User: What is the target, and where does the binder sit on it? These are the sequences.

Target: MSLEVTSHRSAIRRLVASHGATNPRLVGAGSPNVDASILVDLKPGTSDADMTRLHAELEELLRGRIDLLTPRDVPARQRATLLQGVQVI

Starting binder: MAKVYRVTTTDGESVAENRMNGSEGLALLIAERDEAGRWHLYFVANEPVSEAEAIRRIKRFLREHGAFPYTIELIAA

The two are predicted to dock like this:
């Protein structure tokens, strides 16, 4: 079962924007337990509940297990490796 | 293999708001401010962009957005 982020770009962008986030990027998976990792930026005022809902909707859209990350979720020493595999969505 | 550059600057607000979108093989992917007020900006350069060209483009982008003083460090290759 493959996860096809590129075939869902418009839907991903719409979901991200509707929950108060921006700039979705596909990054290298940080865990073997997920099919993809998506990094987003948060707009001021975006709640934890918005992110929880966004996460659930992305997993449903992509039919897979997703890490939804913000920059704060990525320790500085891991950022170089994570970003080397990045694809802007 | 993509190269990752970290820029540190105290005046990074405009750069953070005016993201470089990745066309031409160079993108600003993370911009954050630490508790001391310093900005940390993470740029990714994909082949065939050379280190010299990446640094030149990063410096131009920083200058255009008033991000001085700064340091630029290659943190992954």
């Amino acid at each position: 079962m493959s996860l096809e982020v590129t075939s869902h770009r418009s839907a991903i962008r719409r979901l991200v924007a509707s929950h108060g986030a921006t700039n979705p990027r596909l990054v290298g998976a940080g865990s073997p337990n997920v099919d993809a990792s998506i990094l987003v930026d948060l707009k001021p005022g975006t709640s934890d509940a918005d992110m929880t809902r966004l996460h659930a909707e992305l997993e449903e859209l992509l039919r897979g297990r997703i890490d939804l990350l913000t920059p704060r979720d990525v320790p500085a020493r891991q950022r170089a490796t994570l970003l080397q595999g990045v694809q802007v969505i | 293999m993509a190269k990752v550059y970290r820029v540190t600057t105290t005046d990074g607000e405009s750069v953070a708001e005016n993201r470089m979108n990745g066309s031409e093989g160079l993108a600003l992917l993370i911009a954050e401010r630490d508790e001391a007020g310093r900005w940390h900006l993470y740029f990714v350069a994909n082949e065939p962009v050379s280190e010299a060209e990446a640094i030149r483009r990063i410096k131009r982008f920083l200058r255009e957005h008033g991000a001085f003083p700064y340091t630029i460090e290659l943190i992954a290759a």

Reply: The target is a Xanthomonas nucleotidyltransferase, possibly just one domain. The site combines a helical stretch with a strand and nearby loops. The 77-residue minibinder gathers Val4, Leu29, Ile30, Tyr42 and Val44 around target Leu83, while its Arg19 and Glu32 form salt bridges with target Asp41 and Arg79, respectively. All structures and binding effects here are predictions, not experimental findings.

User: With histidine in place of Val4 and tryptophan in place of Leu29, would the binder hold on more firmly?

Reply: No, far less firmly, by prediction. Binder Val4 normally rests against target Ala80, Leu83 and Gln84, and binder Leu29 against target Leu83 and Val86. The variant cannot be placed reliably, perhaps because the rings crowd this patch.

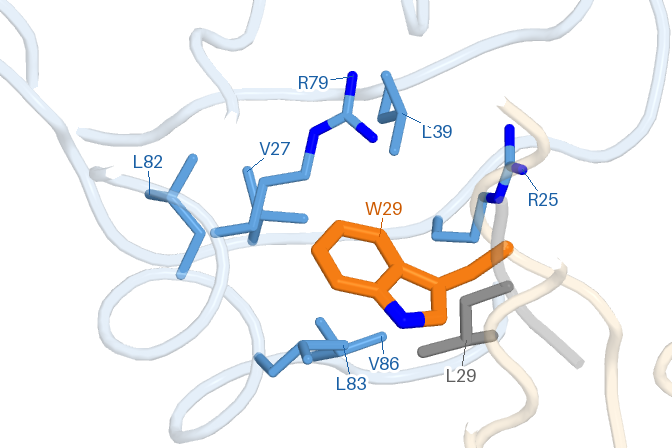
Tryptophan in place of Leu29, with the old side chain gray, the new one orange and target residues, including Arg25, Leu83 and Val86, blue. Each close-up shows one of several predicted models, with close polar atoms joined by dashes; the discussion ignores those that don't recur across predictions.

User: Should methionine in place of Ile30, with valine in place of Ala76, be avoided?

Reply: Yes, predicted binding drops sharply. Ile30, on the binder's second strand, nestles among target Leu39, Pro71, Arg79 and Leu83; Ala76, on its fourth, meets target Ala80 and Gln84. No dependable complex emerges to show which substitution hurts.

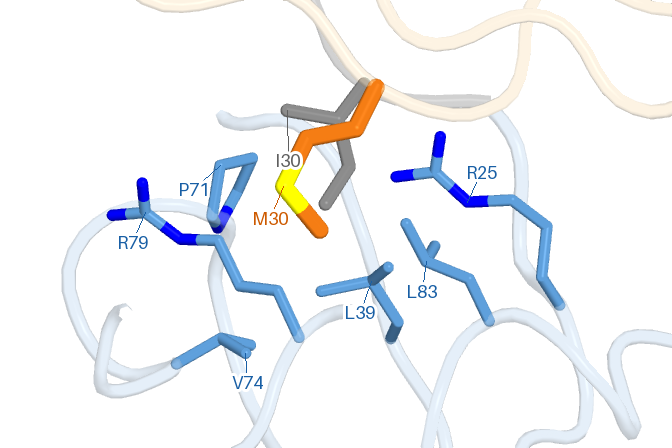
Methionine in place of Ile30, near target Leu39, Pro71 and Leu83.

User: Would tryptophan in place of Leu29 and methionine in place of Val44 mature affinity?

Reply: No, modelled affinity erodes badly. Both original side chains touch target Leu83 and Val86. Larger ones may overfill that shared space, though the variant's placement is uncertain.

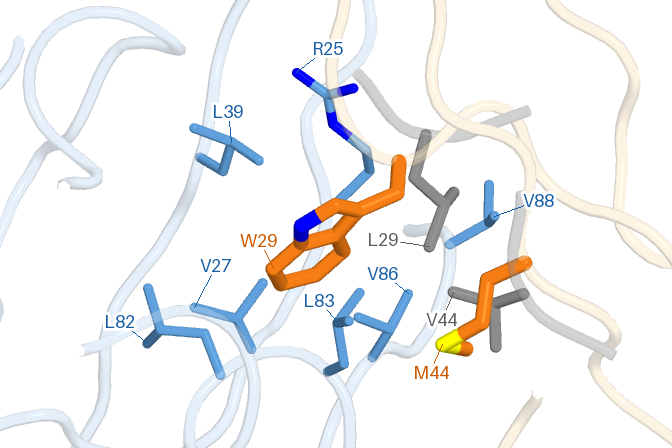
Tryptophan in place of Leu29 and methionine in place of Val44, near target Leu83 and Val86.

User: What happens with serine in place of Ala2 and glycine in place of Pro48?

Reply: Predicted binding is roughly unchanged, so the start remains the running best. Binder loop position 2 trades contact with target Gln84 for a hydrogen bond to the target's Val86 backbone; position 48 has no lasting contact either way. The binder shifts, gaining backbone hydrogen bonds to target Asn23 but losing packing on target Ala80 and Leu83, which may cancel out.

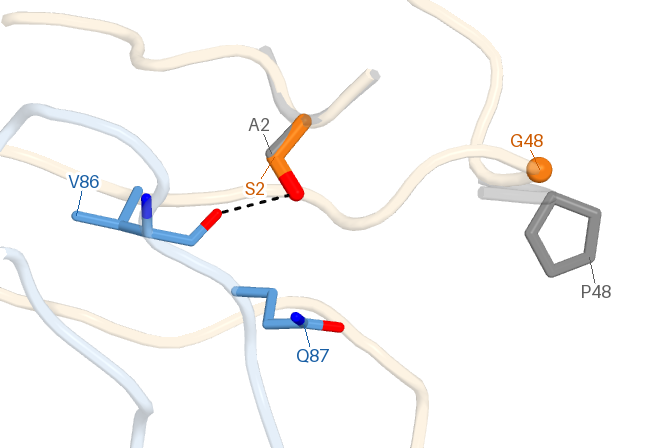
Serine in place of Ala2 and glycine in place of Pro48, with target Val86 and Gln87 and the old binder overlaid on the new pose.

User: Is binding diminished with phenylalanine in place of Arg6 and asparagine in place of Leu29?

Reply: No, it is predicted to be greatly enhanced, and this becomes the running best. Binder Asn29 keeps the backbone hydrogen bond to target Arg25 and adds another, still touching target Leu83 though no longer Val86. An amide plausibly suits that arginine better than leucine does. Position 6 makes no steady contact before or after, but could contribute indirectly.

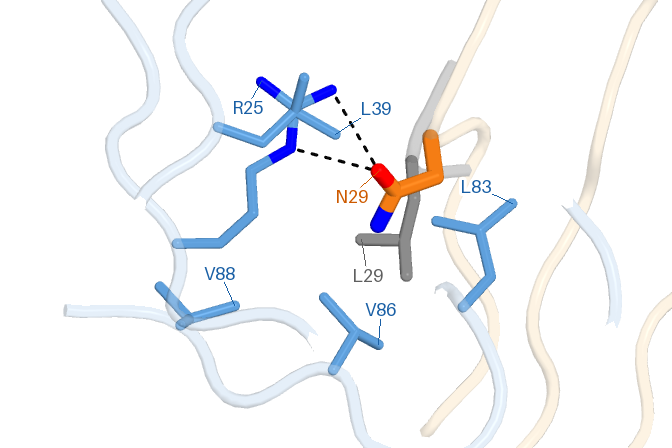
Asparagine in place of Leu29, near target Arg25 and Leu83.

User: Would glycine in place of Ala2 and tyrosine in place of Val4 give a firmer hold?

Reply: No, the computed hold is much weaker, with no trustworthy arrangement. Both original residues touch target Gln84. Glycine may loosen the binder's first residues, and tyrosine may be too large against the target helix.

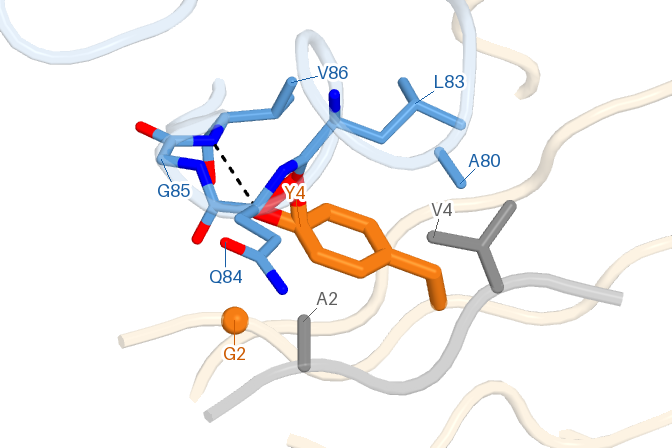
Tyrosine in place of Val4 and glycine in place of Ala2, near target Ala80, Leu83 and Gln84.

User: Should valine in place of Arg19, with methionine in place of Glu32, be avoided?

Reply: No, the pair strongly boosts predicted binding and joins the running best. Binder Arg19 by now only grazes target Asn23 and Asp41, whereas valine packs against that asparagine. Binder Met32 exchanges the salt bridge for packing along target Pro71, Arg72 and Arg79, whose ring and long carbon stems probably suit a flexible nonpolar chain.

Binder Met20 also settles on target Asn23 and Arg25, and binder Tyr42 hydrogen-bonds to target Arg79. Binder Asn29 loses its extra hydrogen bond, and Val4 its contact with target Gln84. Neither substitution can be credited alone.

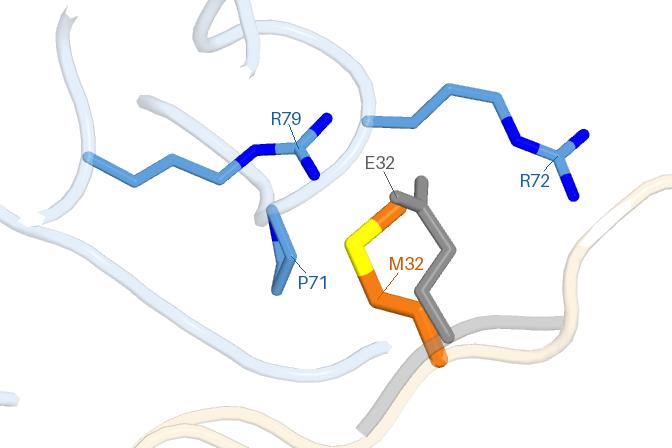
Methionine in place of Glu32, near target Pro71, Arg72 and Arg79.

User: Would glycine in place of Ala2 and leucine in place of Ala77 count as affinity-maturing?

Reply: No, expected affinity falls steeply. At the binder's end, leucine packs against target Ala80 and Gln84, where alanine hardly reaches, and glycine still has a backbone hydrogen bond with that glutamine. Yet binder Met20 loses its packing and Tyr42 its hydrogen bond, which may outweigh the gain.

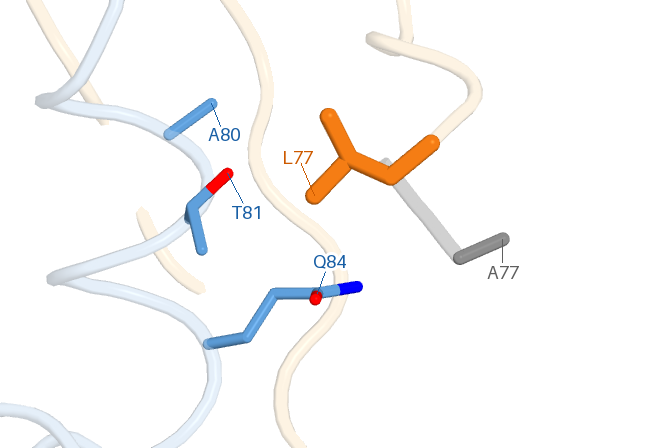
Leucine in place of Ala77, near target Ala80 and Gln84, with the old binder overlaid on the new pose.

User: What happens if we go with leucine in place of Asn29 and glutamate in place of Met32?

Reply: Modelled binding gets much weaker, with no reliable docking. These reversions remove the amide beside target Arg25 and the methionine against target Pro71. That fits the earlier gains without separating the two positions.

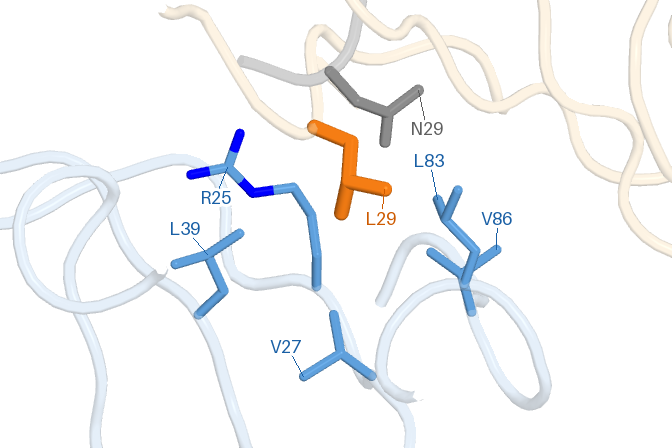
Leucine in place of Asn29, near target Arg25, Leu83 and Val86.

User: Is binding diminished with methionine in place of Val19 and glutamate in place of Met20?

Reply: Yes, greatly, in the prediction. This binder loop gives up its packing on target Asn23 and Arg25: methionine merely brushes target Asp41, and glutamate finds no stable partner. Binder Met32 also leaves target Arg79, and gains elsewhere apparently fail to compensate.

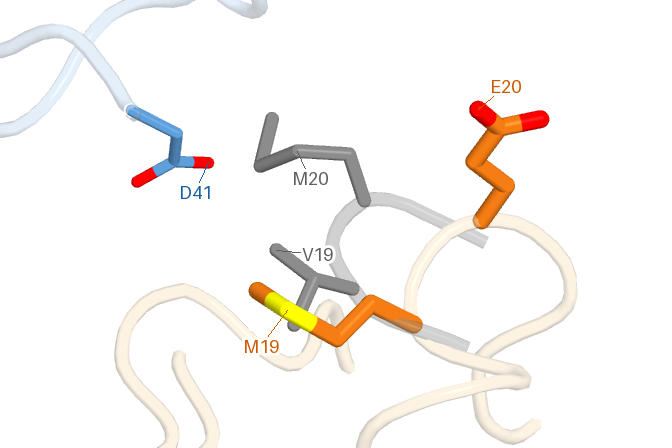
Glutamate in place of Met20 and methionine in place of Val19, with target Asp41 and the old binder overlaid on the new pose.

User: Would the binder grip more firmly with asparagine in place of Ala2 and tryptophan in place of Met32?

Reply: No, a weaker grip is predicted. Asparagine adds hydrogen bonds to the target backbone at Leu83, Gln84 and Val86, and tryptophan keeps methionine's partners. However, binder Tyr42 loses its hydrogen bond to target Arg79, and binder Asn29 leaves target Val86, possibly costing more than is gained.

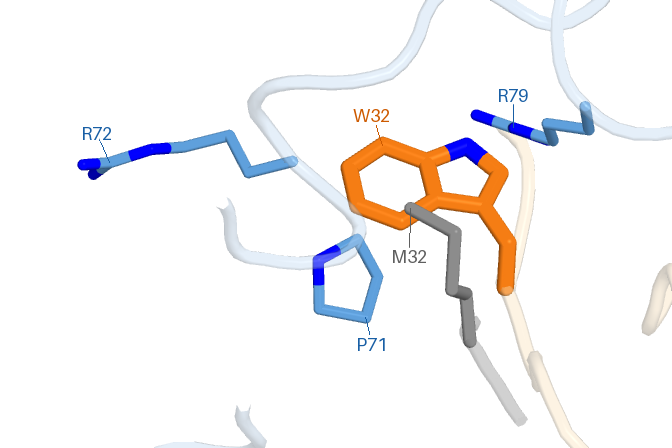
Tryptophan in place of Met32, near target Pro71, Arg72 and Arg79.

User: Should we avoid glutamine in place of Met20 with lysine in place of Ala77?

Reply: Yes, computed binding drops. Glutamine touches target Asn23 and hydrogen-bonds to its backbone, but lacks methionine's packing on target Arg25, a possible cause. Lysine, like alanine, only skims target Gln84.

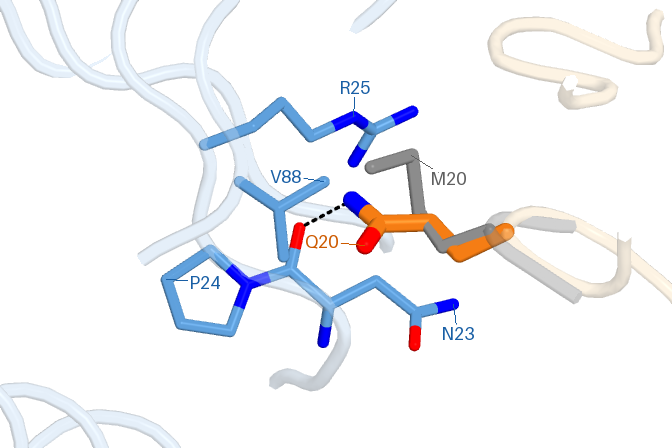
Glutamine in place of Met20, near target Asn23 and Arg25.

User: Would threonine in place of Val4 and asparagine in place of Val19 mature affinity?

Reply: No, predicted affinity erodes severely, and the binder's position becomes uncertain. Its Val4 lies against target Ala80 and Leu83, its Val19 against target Asn23. Both replacements are similar in size to valine, so polarity is a plausible culprit.

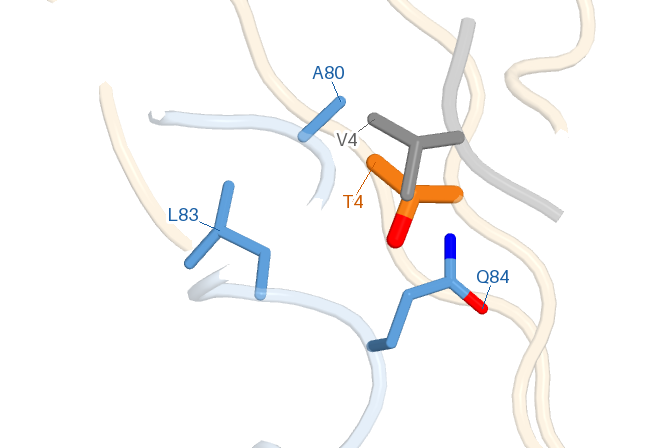
Threonine in place of Val4, near target Ala80, Leu83 and Gln84.

User: What happens with valine in place of Ile30 and valine in place of Ala77?

Reply: Binding is expected to weaken greatly, and no convincing complex appears. Binder Ala77 has little contact to lose, while shortening Ile30 could leave a gap against target Leu39, Pro71 and Leu83. The pair cannot confirm that.

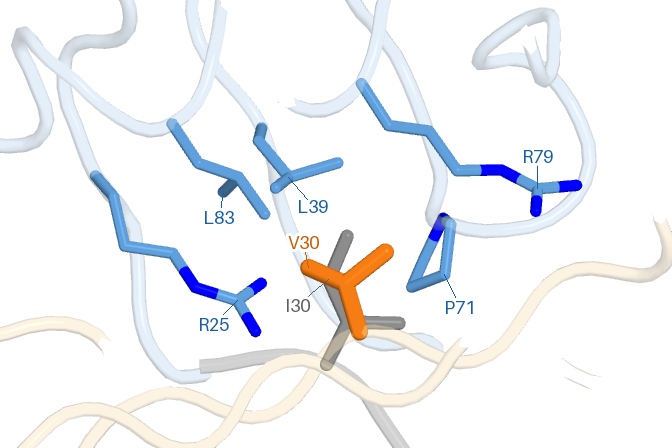
Valine in place of Ile30, near target Leu39, Pro71 and Leu83.

User: Is binding diminished with lysine in place of Val4 and valine in place of Asn29?

Reply: Yes, heavily, in a prediction that leaves the geometry unresolved. Lysine may bury a charge against target Ala80 and Leu83, and valine removes the polar side chain beside target Arg25.

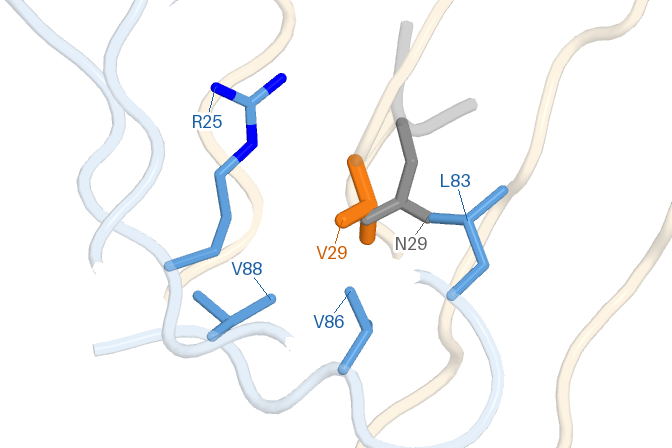
Valine in place of Asn29, near target Arg25, Leu83 and Val86.

User: Would asparagine in place of both Val4 and Met20 make the hold firmer?

Reply: No, the modelled hold is far weaker, without a credible placement. Short amides probably cannot reproduce valine's packing on target Ala80 and Leu83, or methionine's reach across target Asn23 and Arg25.

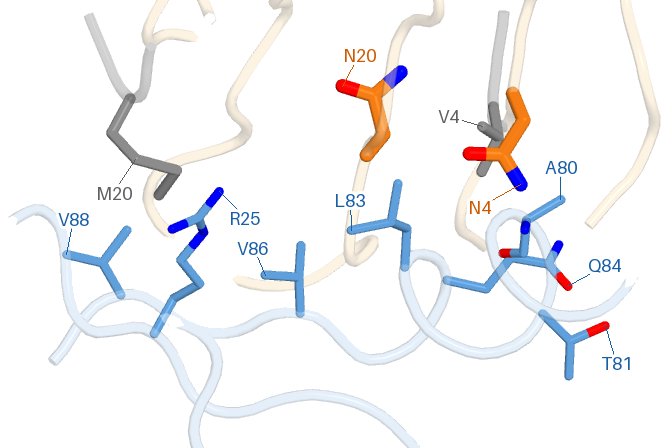
Asparagine in place of both Met20 and Val4, with target Arg25, Ala80 and Leu83 and the variant overlaid on the earlier pose.

User: Should glycine in place of Met20, with glutamate in place of Ile30, be avoided?

Reply: Yes, predicted binding plunges, and the new contacts are unclear. Glycine removes the side chain lying on target Asn23 and Arg25, while glutamate presumably pushes a charge among the target's nonpolar Leu39, Pro71 and Leu83.

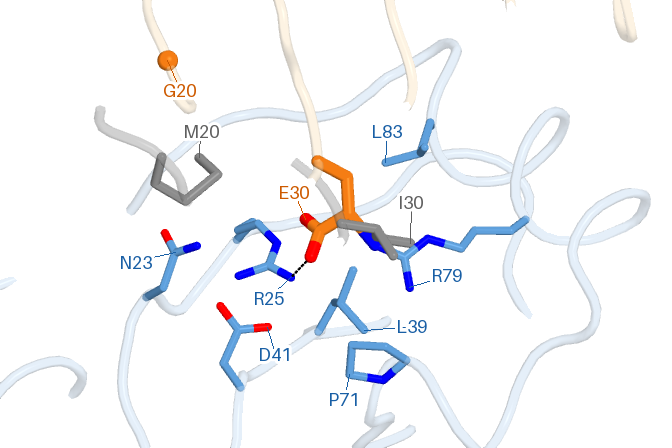
Glutamate in place of Ile30 and glycine in place of Met20, near target Asn23, Arg25, Leu39 and Leu83.

User: Which design is best overall?

Reply: The one carrying Phe6, Val19, Asn29 and Met32. It is predicted to bind far better than the start, with a confidently modelled interface.

Final binder: MAKVYFVTTTDGESVAENVMNGSEGLALNIAMRDEAGRWHLYFVANEPVSEAEAIRRIKRFLREHGAFPYTIELIAA

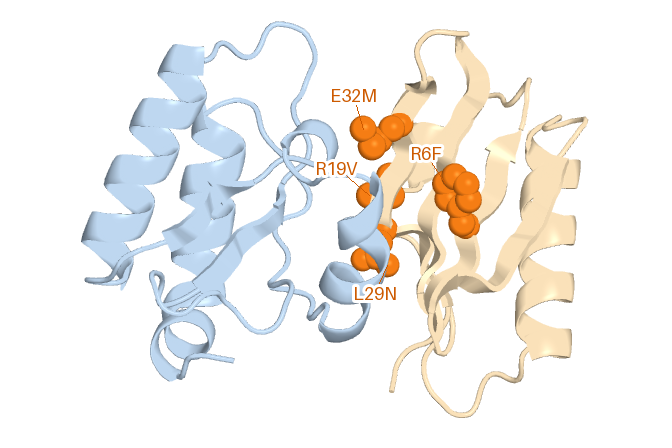
The whole final complex, with the target pale blue, the binder pale orange and side chains that differ from the start as orange spheres.

User: What does this target want from a binder?

Reply: The predictions favor a closely fitted nonpolar core around target Leu83, made of binder Val4, Ile30 and Val44, with binder Tyr42 also hydrogen-bonding to target Arg79. Around it, they favor small Ala2 against target Gln84, polar Asn29 beside target Arg25, flexible Met32 along target Pro71, Arg72 and Arg79, and nonpolar Val19 and Met20 over target Asn23.

They disfavor bulk or polarity at binder position 4, reshaping or charging position 30, nonpolar side chains at 29, glutamate or tryptophan at 32, and polar residues or glycine at 20. Extra hydrogen bonds alone do not ensure better predicted binding. Because the substitutions come in pairs, each single-position preference remains an inference.